# Changing a minibinder against flagellar FliJ

The target is the flagellar FliJ protein from the PVC group.

Target sequence: MKKFSFSFQYLLDARRAKEQAAEHALRMAASALAETERSLNVMSEMRAQQTRALEKMTGVVRAQAYLIGRSGIDFIQQEIDALKQTCRSQAEAVEECRVALRKEVSARRILENLCERERTEWAEALQVEEQKQMDELAVIRWSRQEMGR

Starting minibinder: MSREERERARRATRELLRHYRAAFRFMRRRGRLDSDEDVPKIFANLRRLARLTGISPEEFARLMR

Backbone model:
């Protein structure tokens, strides 16, 4: 027979597993967002470099050549805009994962608090039993002292 | 147009082409380049820009490889 056994151990174990799954989902979502953010930063720097290069052409080339160069910058901007939209969607997914994780953490903590309460009650019951045994021994010892006289 | 202006335009065009090459290679690695119908048009425009600014077809091919 075990000394202490939590009444809802199976449910606590299930909540811990769900919490781990929620943590994993959050890590995956955050990693995807971080990758998209890195891509957006790279594309933004490339667009800036292309813009600076095109600006160096201003005043030294015919308008036709400028317009040709600009069309490629507009293409890069379209890709940047698509990446920005992806970032917004992924940030929403990350926030959803955070909410889910907070929910599982709270559920697990409720069960752990209950487990600690049960452990405390069990420990108090054990202490009462031990004190009772010590009191019984003291009575026996007192009785033996009186008889030995 | 002066010789100095032509050289500045050529240098600026080379710089621009190198930046486009980097962007296209980045997009290819992400799988985005082959699905865009505008990419062939952009390459044709860049080739035309190179010609207008005095970059040979051979140099253009090397820069955009």
């Amino acid at each position: 027979m075990k000394k202490f056994s939590f009444s809802f151990q199976y449910l606590l174990d299930a909540r811990r597993a769900k919490e781990q799954a929620a943590e994993h989902a959050l890590r995956m979502a955050a990693s995807a967002l971080a990758e998209t953010e890195r891509s957006l930063n790279v594309m933004s720097e490339m667009r800036a470099q292309q813009t600076r290069a095109l600006e160096k052409m201003t005043g030294v080339v015919r308008a036709q050549a400028y317009l040709i160069g600009r069309s490629g910058i507009d293409f890069i901007q379209q890709e940047i805009d698509a990446l920005k939209q992806t970032c917004r969607s992924q940030a929403e997914a990350v926030e959803e994962c955070r909410v889910a994780l907070r929910k599982e953490v709270s559920a697990r903590r409720i069960l752990e608090n209950l487990c600690e309460r049960e452990r405390t009650e069990w420990a108090e019951a054990l202490q009462v039993e031990e004190q009772k045994q010590m009191d019984e021994l003291a009575v026996i010892r007192w009785s033996r002292q009186e008889m030995g006289r | 147009m002066s010789r100095e202006e032509r050289e500045r335009a050529r240098r600026a065009t080379r710089e621009l082409l190198r930046h486009y090459r980097a962007a296209f290679r980045f997009m290819r690695r992400r799988g985005r380049l082959d699905s865009d119908e505008d990419v062939p048009k952009i390459f044709a425009n860049l080739r035309r820009l190179a010609r207008l600014t005095g970059i040979s077809p051979e140099e253009f091919a090397r820069l955009m490889r």

All structures and binding outcomes here come from computation, and none has been measured experimentally.

## p.His19Arg

In the starting design, our initial baseline, His19 on the binder's first helix lies against target Gln49 and hydrogen-bonds to it. Replacing it with arginine is predicted to be damaging. Arg19 touches target Gln49 and Gln50, and its backbone bonds to Gln50, but the bond to Gln49 disappears, as does one from binder Tyr20 to the backbone of target Gly72. Those losses may outweigh the gains, and the baseline stays.

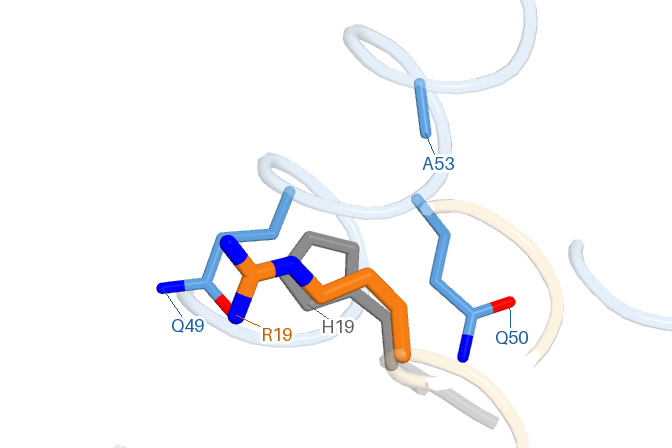
The p.His19Arg change beside target Gln49, Gln50 and Ala53, with the old side chain gray, the new one orange and target residues blue. The close-ups each come from a single predicted structure, whose polar contacts are dashed; the text goes by what most predictions agree on, which may be fewer bonds.

## p.Met27Leu and p.Leu49Gln

Binder Met27, on the first helix, contacts target Met43, Phe75 and Glu79, while binder Leu49, on the second, meets target Met57 and Ala65. Together, the changes are predicted to be severely damaging, and the mutant cannot be placed reliably on the target. Branched leucine may fit poorly where flexible methionine lay, or polar glutamine may spoil a hydrophobic contact; this pair cannot tell us which.

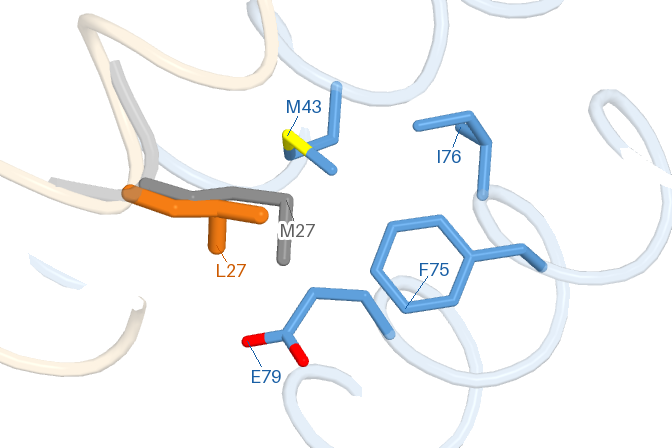
The p.Met27Leu change with target Met43, Phe75, Ile76 and Glu79.

## p.Arg48Phe

Arg48, on the binder's second helix, only grazes target Gln64 and Ile68. The prediction for phenylalanine here is strongly damaging, with no dependable binding arrangement. Such light contacts do not explain so large an effect, though a rigid ring may be hard to accommodate.

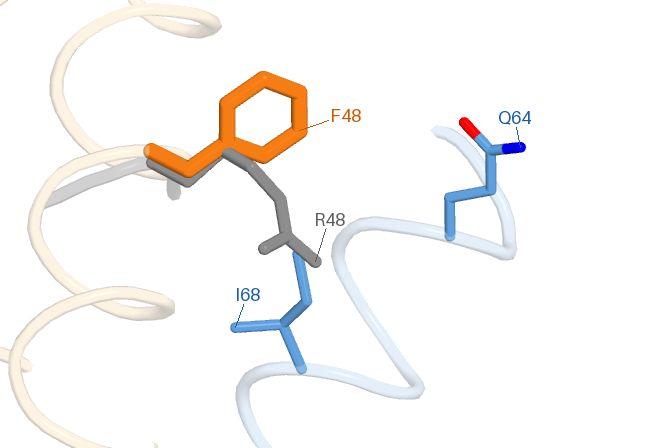
The p.Arg48Phe change near target Gln64 and Ile68.

## p.Ala22Pro

Binder Ala22 sits within the first helix and just brushes target Met46. Proline is predicted to be highly damaging, leaving the complex uncertain. It lacks the backbone hydrogen that a helix needs for its internal bonding, so it probably distorts the segment carrying many of the binder's contacts.

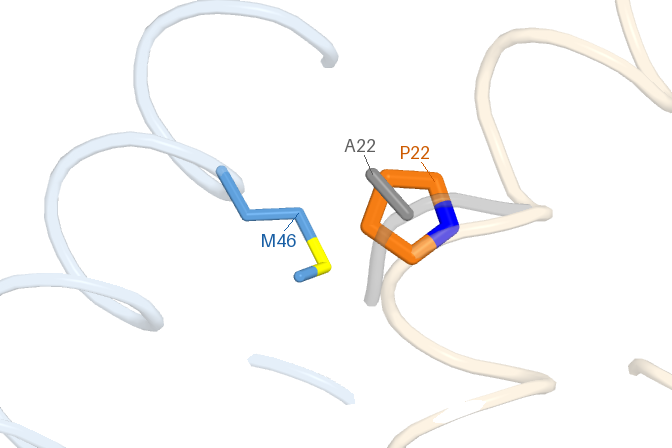
The p.Ala22Pro change next to target Met46.

## p.Ala12Glu

Ala12, earlier in the same binder helix, rests against target Lys56. This mutant's glutamate is predicted to be damaging. It forms no salt bridge with the lysine and instead meets target Met57, which loses its contact with binder Leu49. An unpaired charge beside a hydrophobic side chain is a plausible cost.

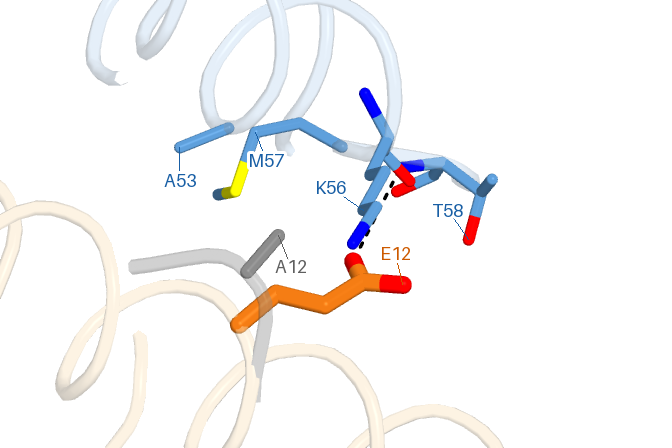
The p.Ala12Glu change with target Ala53, Lys56, Met57 and Thr58.

## p.Asn45Asp

On the binder's second helix, Asn45 leans on target Ile68. Exchanging its amide for an acid is predicted to be damaging. Asp45 keeps that contact and adds a hydrogen bond to target Ser71, so the contacts offer no clear explanation. An extra bond evidently need not improve a design.

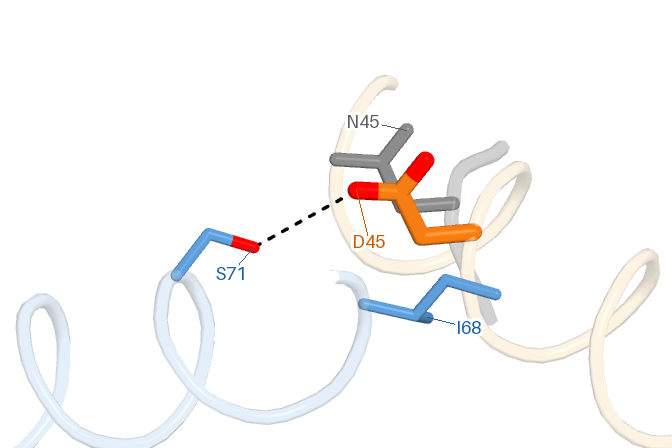
The p.Asn45Asp change beside target Ile68 and Ser71.

## p.Phe26Lys

The ring of Phe26, on the binder's first helix, covers target Ser39, Val42, Met43 and Met46. Lysine in its place is predicted to be damaging, and the mutant's position on the target becomes uncertain. A slender, charged chain probably cannot replace a broad ring on this largely hydrophobic patch.

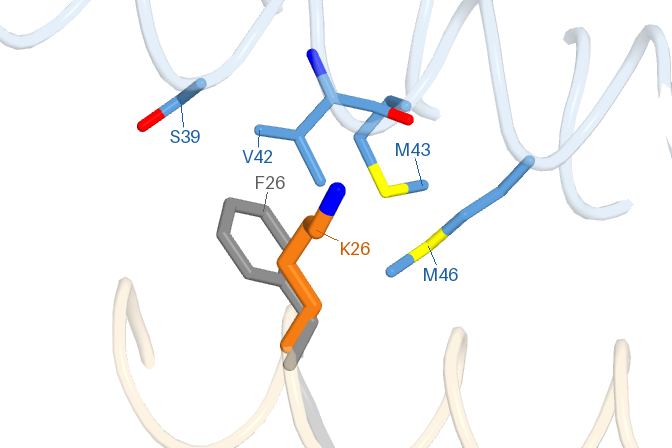
The p.Phe26Lys mutant overlaid on the earlier design's pose, with target Ser39, Val42, Met43 and Met46.

## p.Tyr20Met

Tyr20, also on the binder's first helix, touches target Gln50 and Gly72 and hydrogen-bonds to the backbone of target Gly69, Gly72 and Ile73. Methionine is predicted to be advantageous. It gives up those bonds but keeps the Gln50 and Gly72 contacts and reaches target Phe75 and Ile76. Binder Ala23 now meets Ile76 too, and binder Arg30 bonds to target Ser39. A flexible, nonpolar chain seems to let the helix settle better. This mutant becomes the baseline.

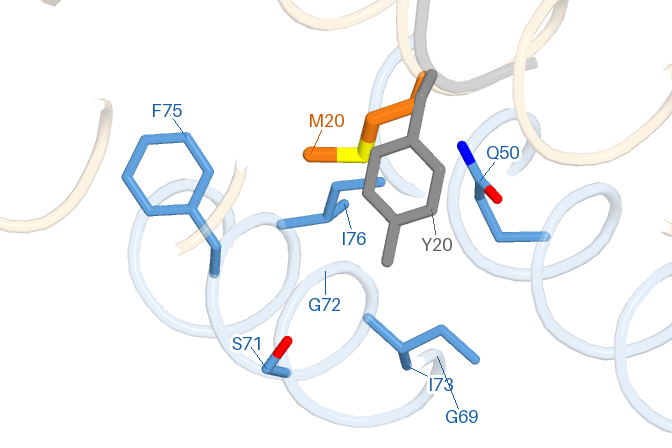
The p.Tyr20Met change among target Gln50, Gly69, Gly72, Ile73, Phe75 and Ile76.

## p.Glu15Tyr

Binder Glu15, on the first helix, contacts target Ala53 and forms a salt bridge with target Lys56. Tyrosine here is predicted to be very damaging, and no trustworthy complex emerges. Losing the charge pair is a likely cause, perhaps compounded by the ring's bulk.

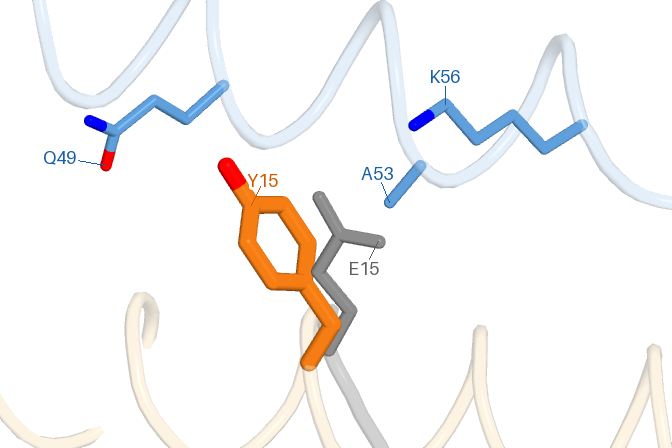
The p.Glu15Tyr change near target Gln49, Ala53 and Lys56.

## p.Ala23Lys

In the baseline, Ala23 on the binder's first helix lies against target Ile76. A severely damaging effect is predicted for lysine, with no reliable placement of the binder. The helix probably approaches too closely here to admit a long side chain, especially one bringing charge into hydrophobic surroundings.

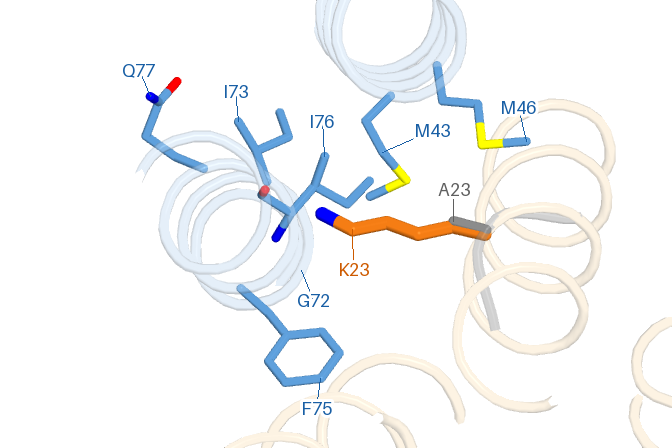
The p.Ala23Lys mutant overlaid on the earlier design's pose, with target Met43, Met46, Gly72, Phe75 and Ile76.

## p.Ala12Ser and p.Leu16Arg

These binder positions lie a helical turn apart. Ala12 touches target Lys56 and Met57; Leu16 touches target Ala53 and Leu54, and its backbone bonds to target Gln50. The combination is predicted to be strongly damaging. Ser12 bonds to the backbone of target Ala53, and Arg16 adds bonds to target Gln50 and Gly69. However, the Leu54 contact goes, along with binder His19's bond to target Gln49. Burying polar groups may cost more than the new bonds repay, though neither change can be singled out.

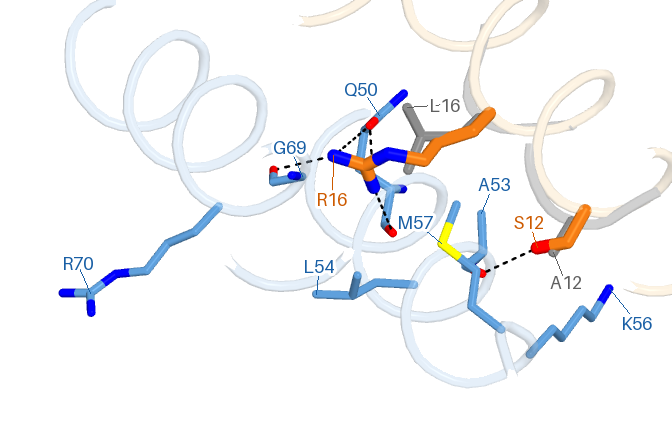
The p.Leu16Arg and p.Ala12Ser changes with target Gln50, Ala53, Leu54, Lys56, Met57 and Gly69.

## p.Asp38Arg

Asp38, on the binder's second helix, sits against target Phe75. Reversing its charge is predicted to be advantageous. Arg38 keeps that contact, hydrogen-bonds to target Gln78 and forms a salt bridge with target Glu79, although binder Asp36 and Val39 ease away from Phe75. A long, positive side chain likely suits this acidic neighborhood better. The change joins Met20 in the baseline.

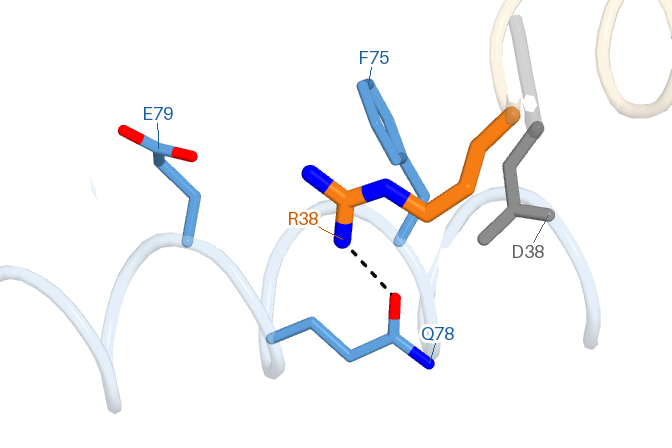
The p.Asp38Arg change beside target Phe75, Gln78 and Glu79.

## p.Ala12Phe

Binder Ala12 contacts target Lys56 in the current baseline. Phenylalanine is predicted to be tolerated, performing about the same. Its ring extends to target Met57 and Val60 while retaining Lys56. There appears to be room for a large uncharged group but little reward for it, so the baseline keeps alanine.

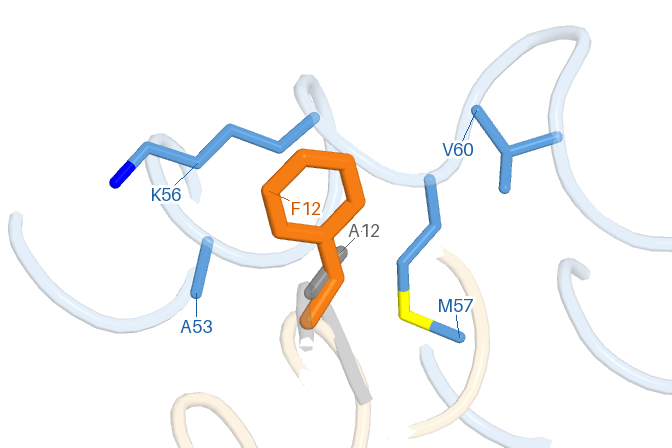
The p.Ala12Phe change with target Ala53, Lys56, Met57 and Val60.

## p.Arg48Met

Binder Arg48 now rests on target Ile68. With methionine, the predicted effect is neutral: the change is tolerated but not carried forward. Met48 preserves the Ile68 contact. Given the earlier phenylalanine result, a flexible, unbranched chain may matter more here than a positive charge.

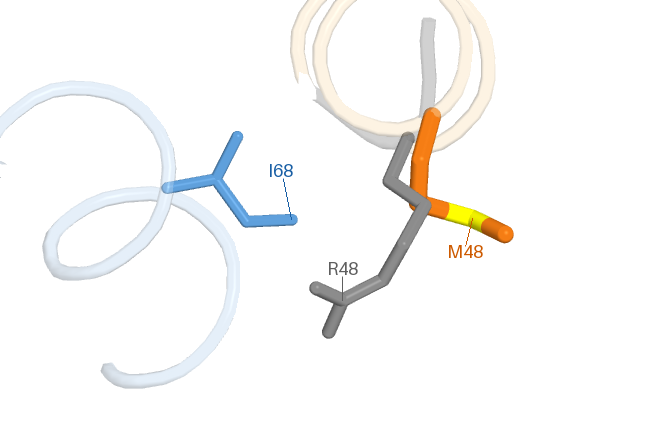
The p.Arg48Met change next to target Ile68.

## p.Ile42Arg and p.Thr53Tyr

On the binder's second helix, Ile42 contacts target Phe75, and Thr53 only skims target Met57 and Val61. This double mutant is predicted to be damaging. Arg42 retains Phe75 and bonds to target Gln78, while Tyr53 meets target Val61 and Ala65 and bonds to the backbone of target Arg62. Meanwhile, binder Leu16 loses target Leu54, and binder Met20 loses target Gln50 and Gly72. The larger residues may jointly shift the first helix out of its preferred position.

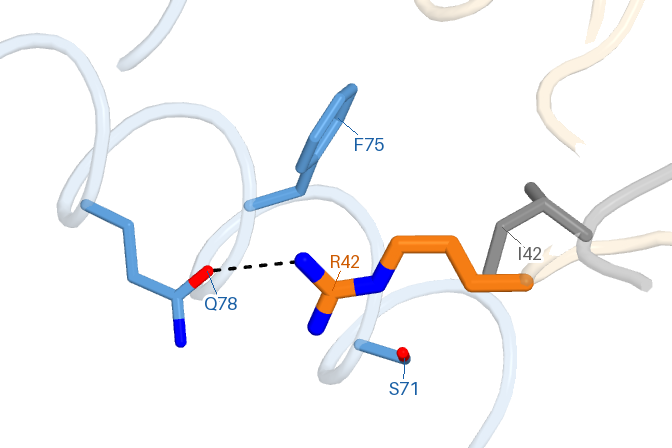
The p.Ile42Arg change with target Ser71, Phe75 and Gln78, showing the old binder overlaid on the new pose.

## p.Asn45Asp with Met20 and Arg38 present

In this baseline, binder Asn45 hydrogen-bonds to target Ser71. Aspartate is predicted to be tolerated this time, making no clear difference. It has only marginal contact with target Ile68 and Ser71, and binder Arg38 loses its salt bridge to target Glu79. The contacts do not explain the milder outcome. The acid helps in neither setting, and asparagine stays.

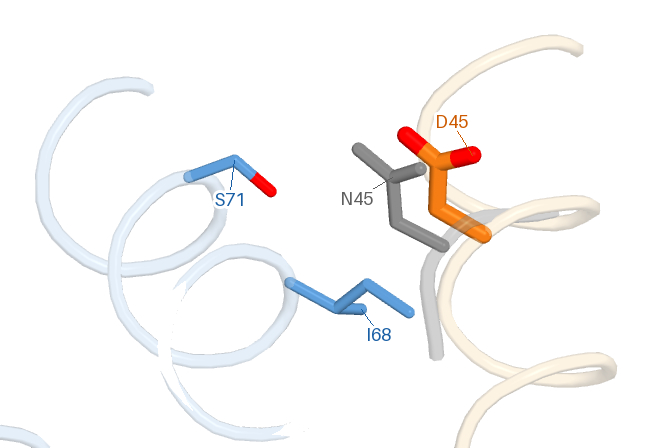
The p.Asn45Asp change near target Ile68 and Ser71.

## p.Met20Tyr and p.Ala22Asp

Binder Met20 contacts target Gln50, Gly72, Phe75 and Ile76, while binder Ala22 lightly touches target Met46. The pair of changes is predicted to be highly damaging. Tyr20 regains bonds to the backbone of target Gly69 and Ile73 but loses Phe75 and Ile76, and Asp22 remains at the fringe of Met46. The earlier comparison at position 20 suggests that tyrosine contributes to the loss. Aspartate, which favors helices less than alanine does, may add to it.

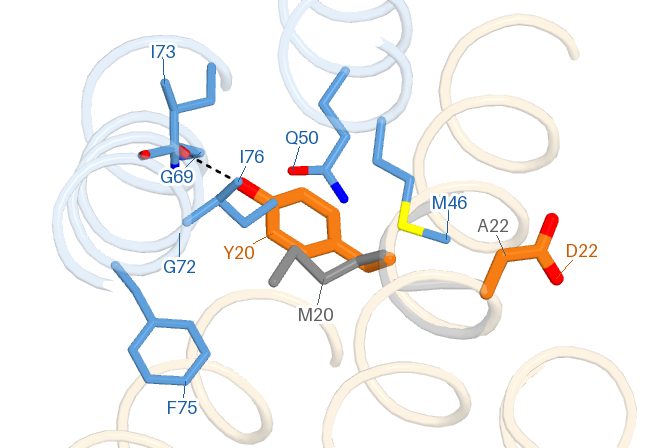
The p.Met20Tyr and p.Ala22Asp changes with target Met46, Gln50, Gly69, Gly72, Ile73, Phe75 and Ile76.

## p.His19Arg and p.Asp36Asn

Binder His19 now touches target Gln49 and Gln50 without a hydrogen bond. Asp36, in the loop between the binder's helices, grazes target Phe75. Together, these changes are predicted to be advantageous, and both enter the baseline. Arg19 hydrogen-bonds to target Gln49, while binder Asn36 and Val39 close onto Phe75. Removing the loop's negative charge may help, since it lay near target Glu79 in the starting design. Arg19 alone was unfavorable earlier, when it made no such bond to Gln49, so its value may depend on its surroundings. The credit cannot be divided between the changes.

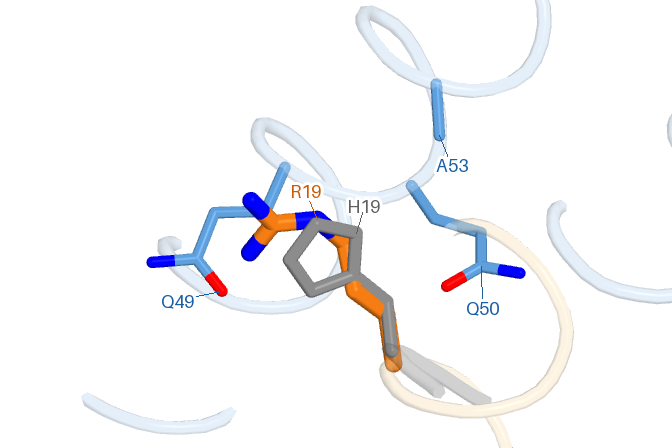
The p.His19Arg change beside target Gln49, Gln50 and Ala53.

## The resulting design

The best design carries p.His19Arg, p.Tyr20Met, p.Asp36Asn and p.Asp38Arg. It is predicted to bind far better than the starting design, and its interface is modelled with confidence.

Final sequence: MSREERERARRATRELLRRMRAAFRFMRRRGRLDSNERVPKIFANLRRLARLTGISPEEFARLMR

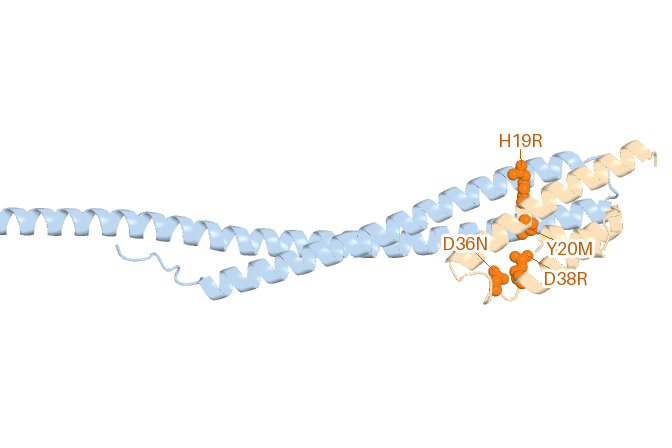
The whole final complex, with the target pale blue, the binder pale orange and side chains that differ from the start as orange spheres.

## What the predictions favor against FliJ

The predictions favor a hydrophobic center around target Phe75 and Ile76, with flexible methionine at binder position 20 and small alanine at 23. Binder Phe24, Met27, Val39 and Ile42 also gather around Phe75, and binder Phe26 covers the patch at target Val42, Met43 and Met46. Binder Leu16 and Leu49 supply nonpolar contacts farther along, although they, like Met27 and Ile42, were changed only in pairs.

Around that center, the favored side chains complement the target's polar groups. Binder Glu15 pairs with target Lys56, and binder Arg30 and Arg32 pair with target Glu35 and Glu79, respectively. Near target Gln78 and Glu79, arginine is preferred to aspartate at binder position 38, even though its salt bridge is absent from the final model. Binder Arg19 and Asn36 are supported only as a combination. Binder position 12 accepts alanine or phenylalanine, and 48 accepts arginine or methionine.

In the binder, the predictions argue against proline at 22, lysine at 23 or 26, glutamate at 12, tyrosine at 15 and phenylalanine at 48, and give no reason to put aspartate at 45. Above all, they favor keeping snug hydrophobic contacts over trading them for extra hydrogen bonds.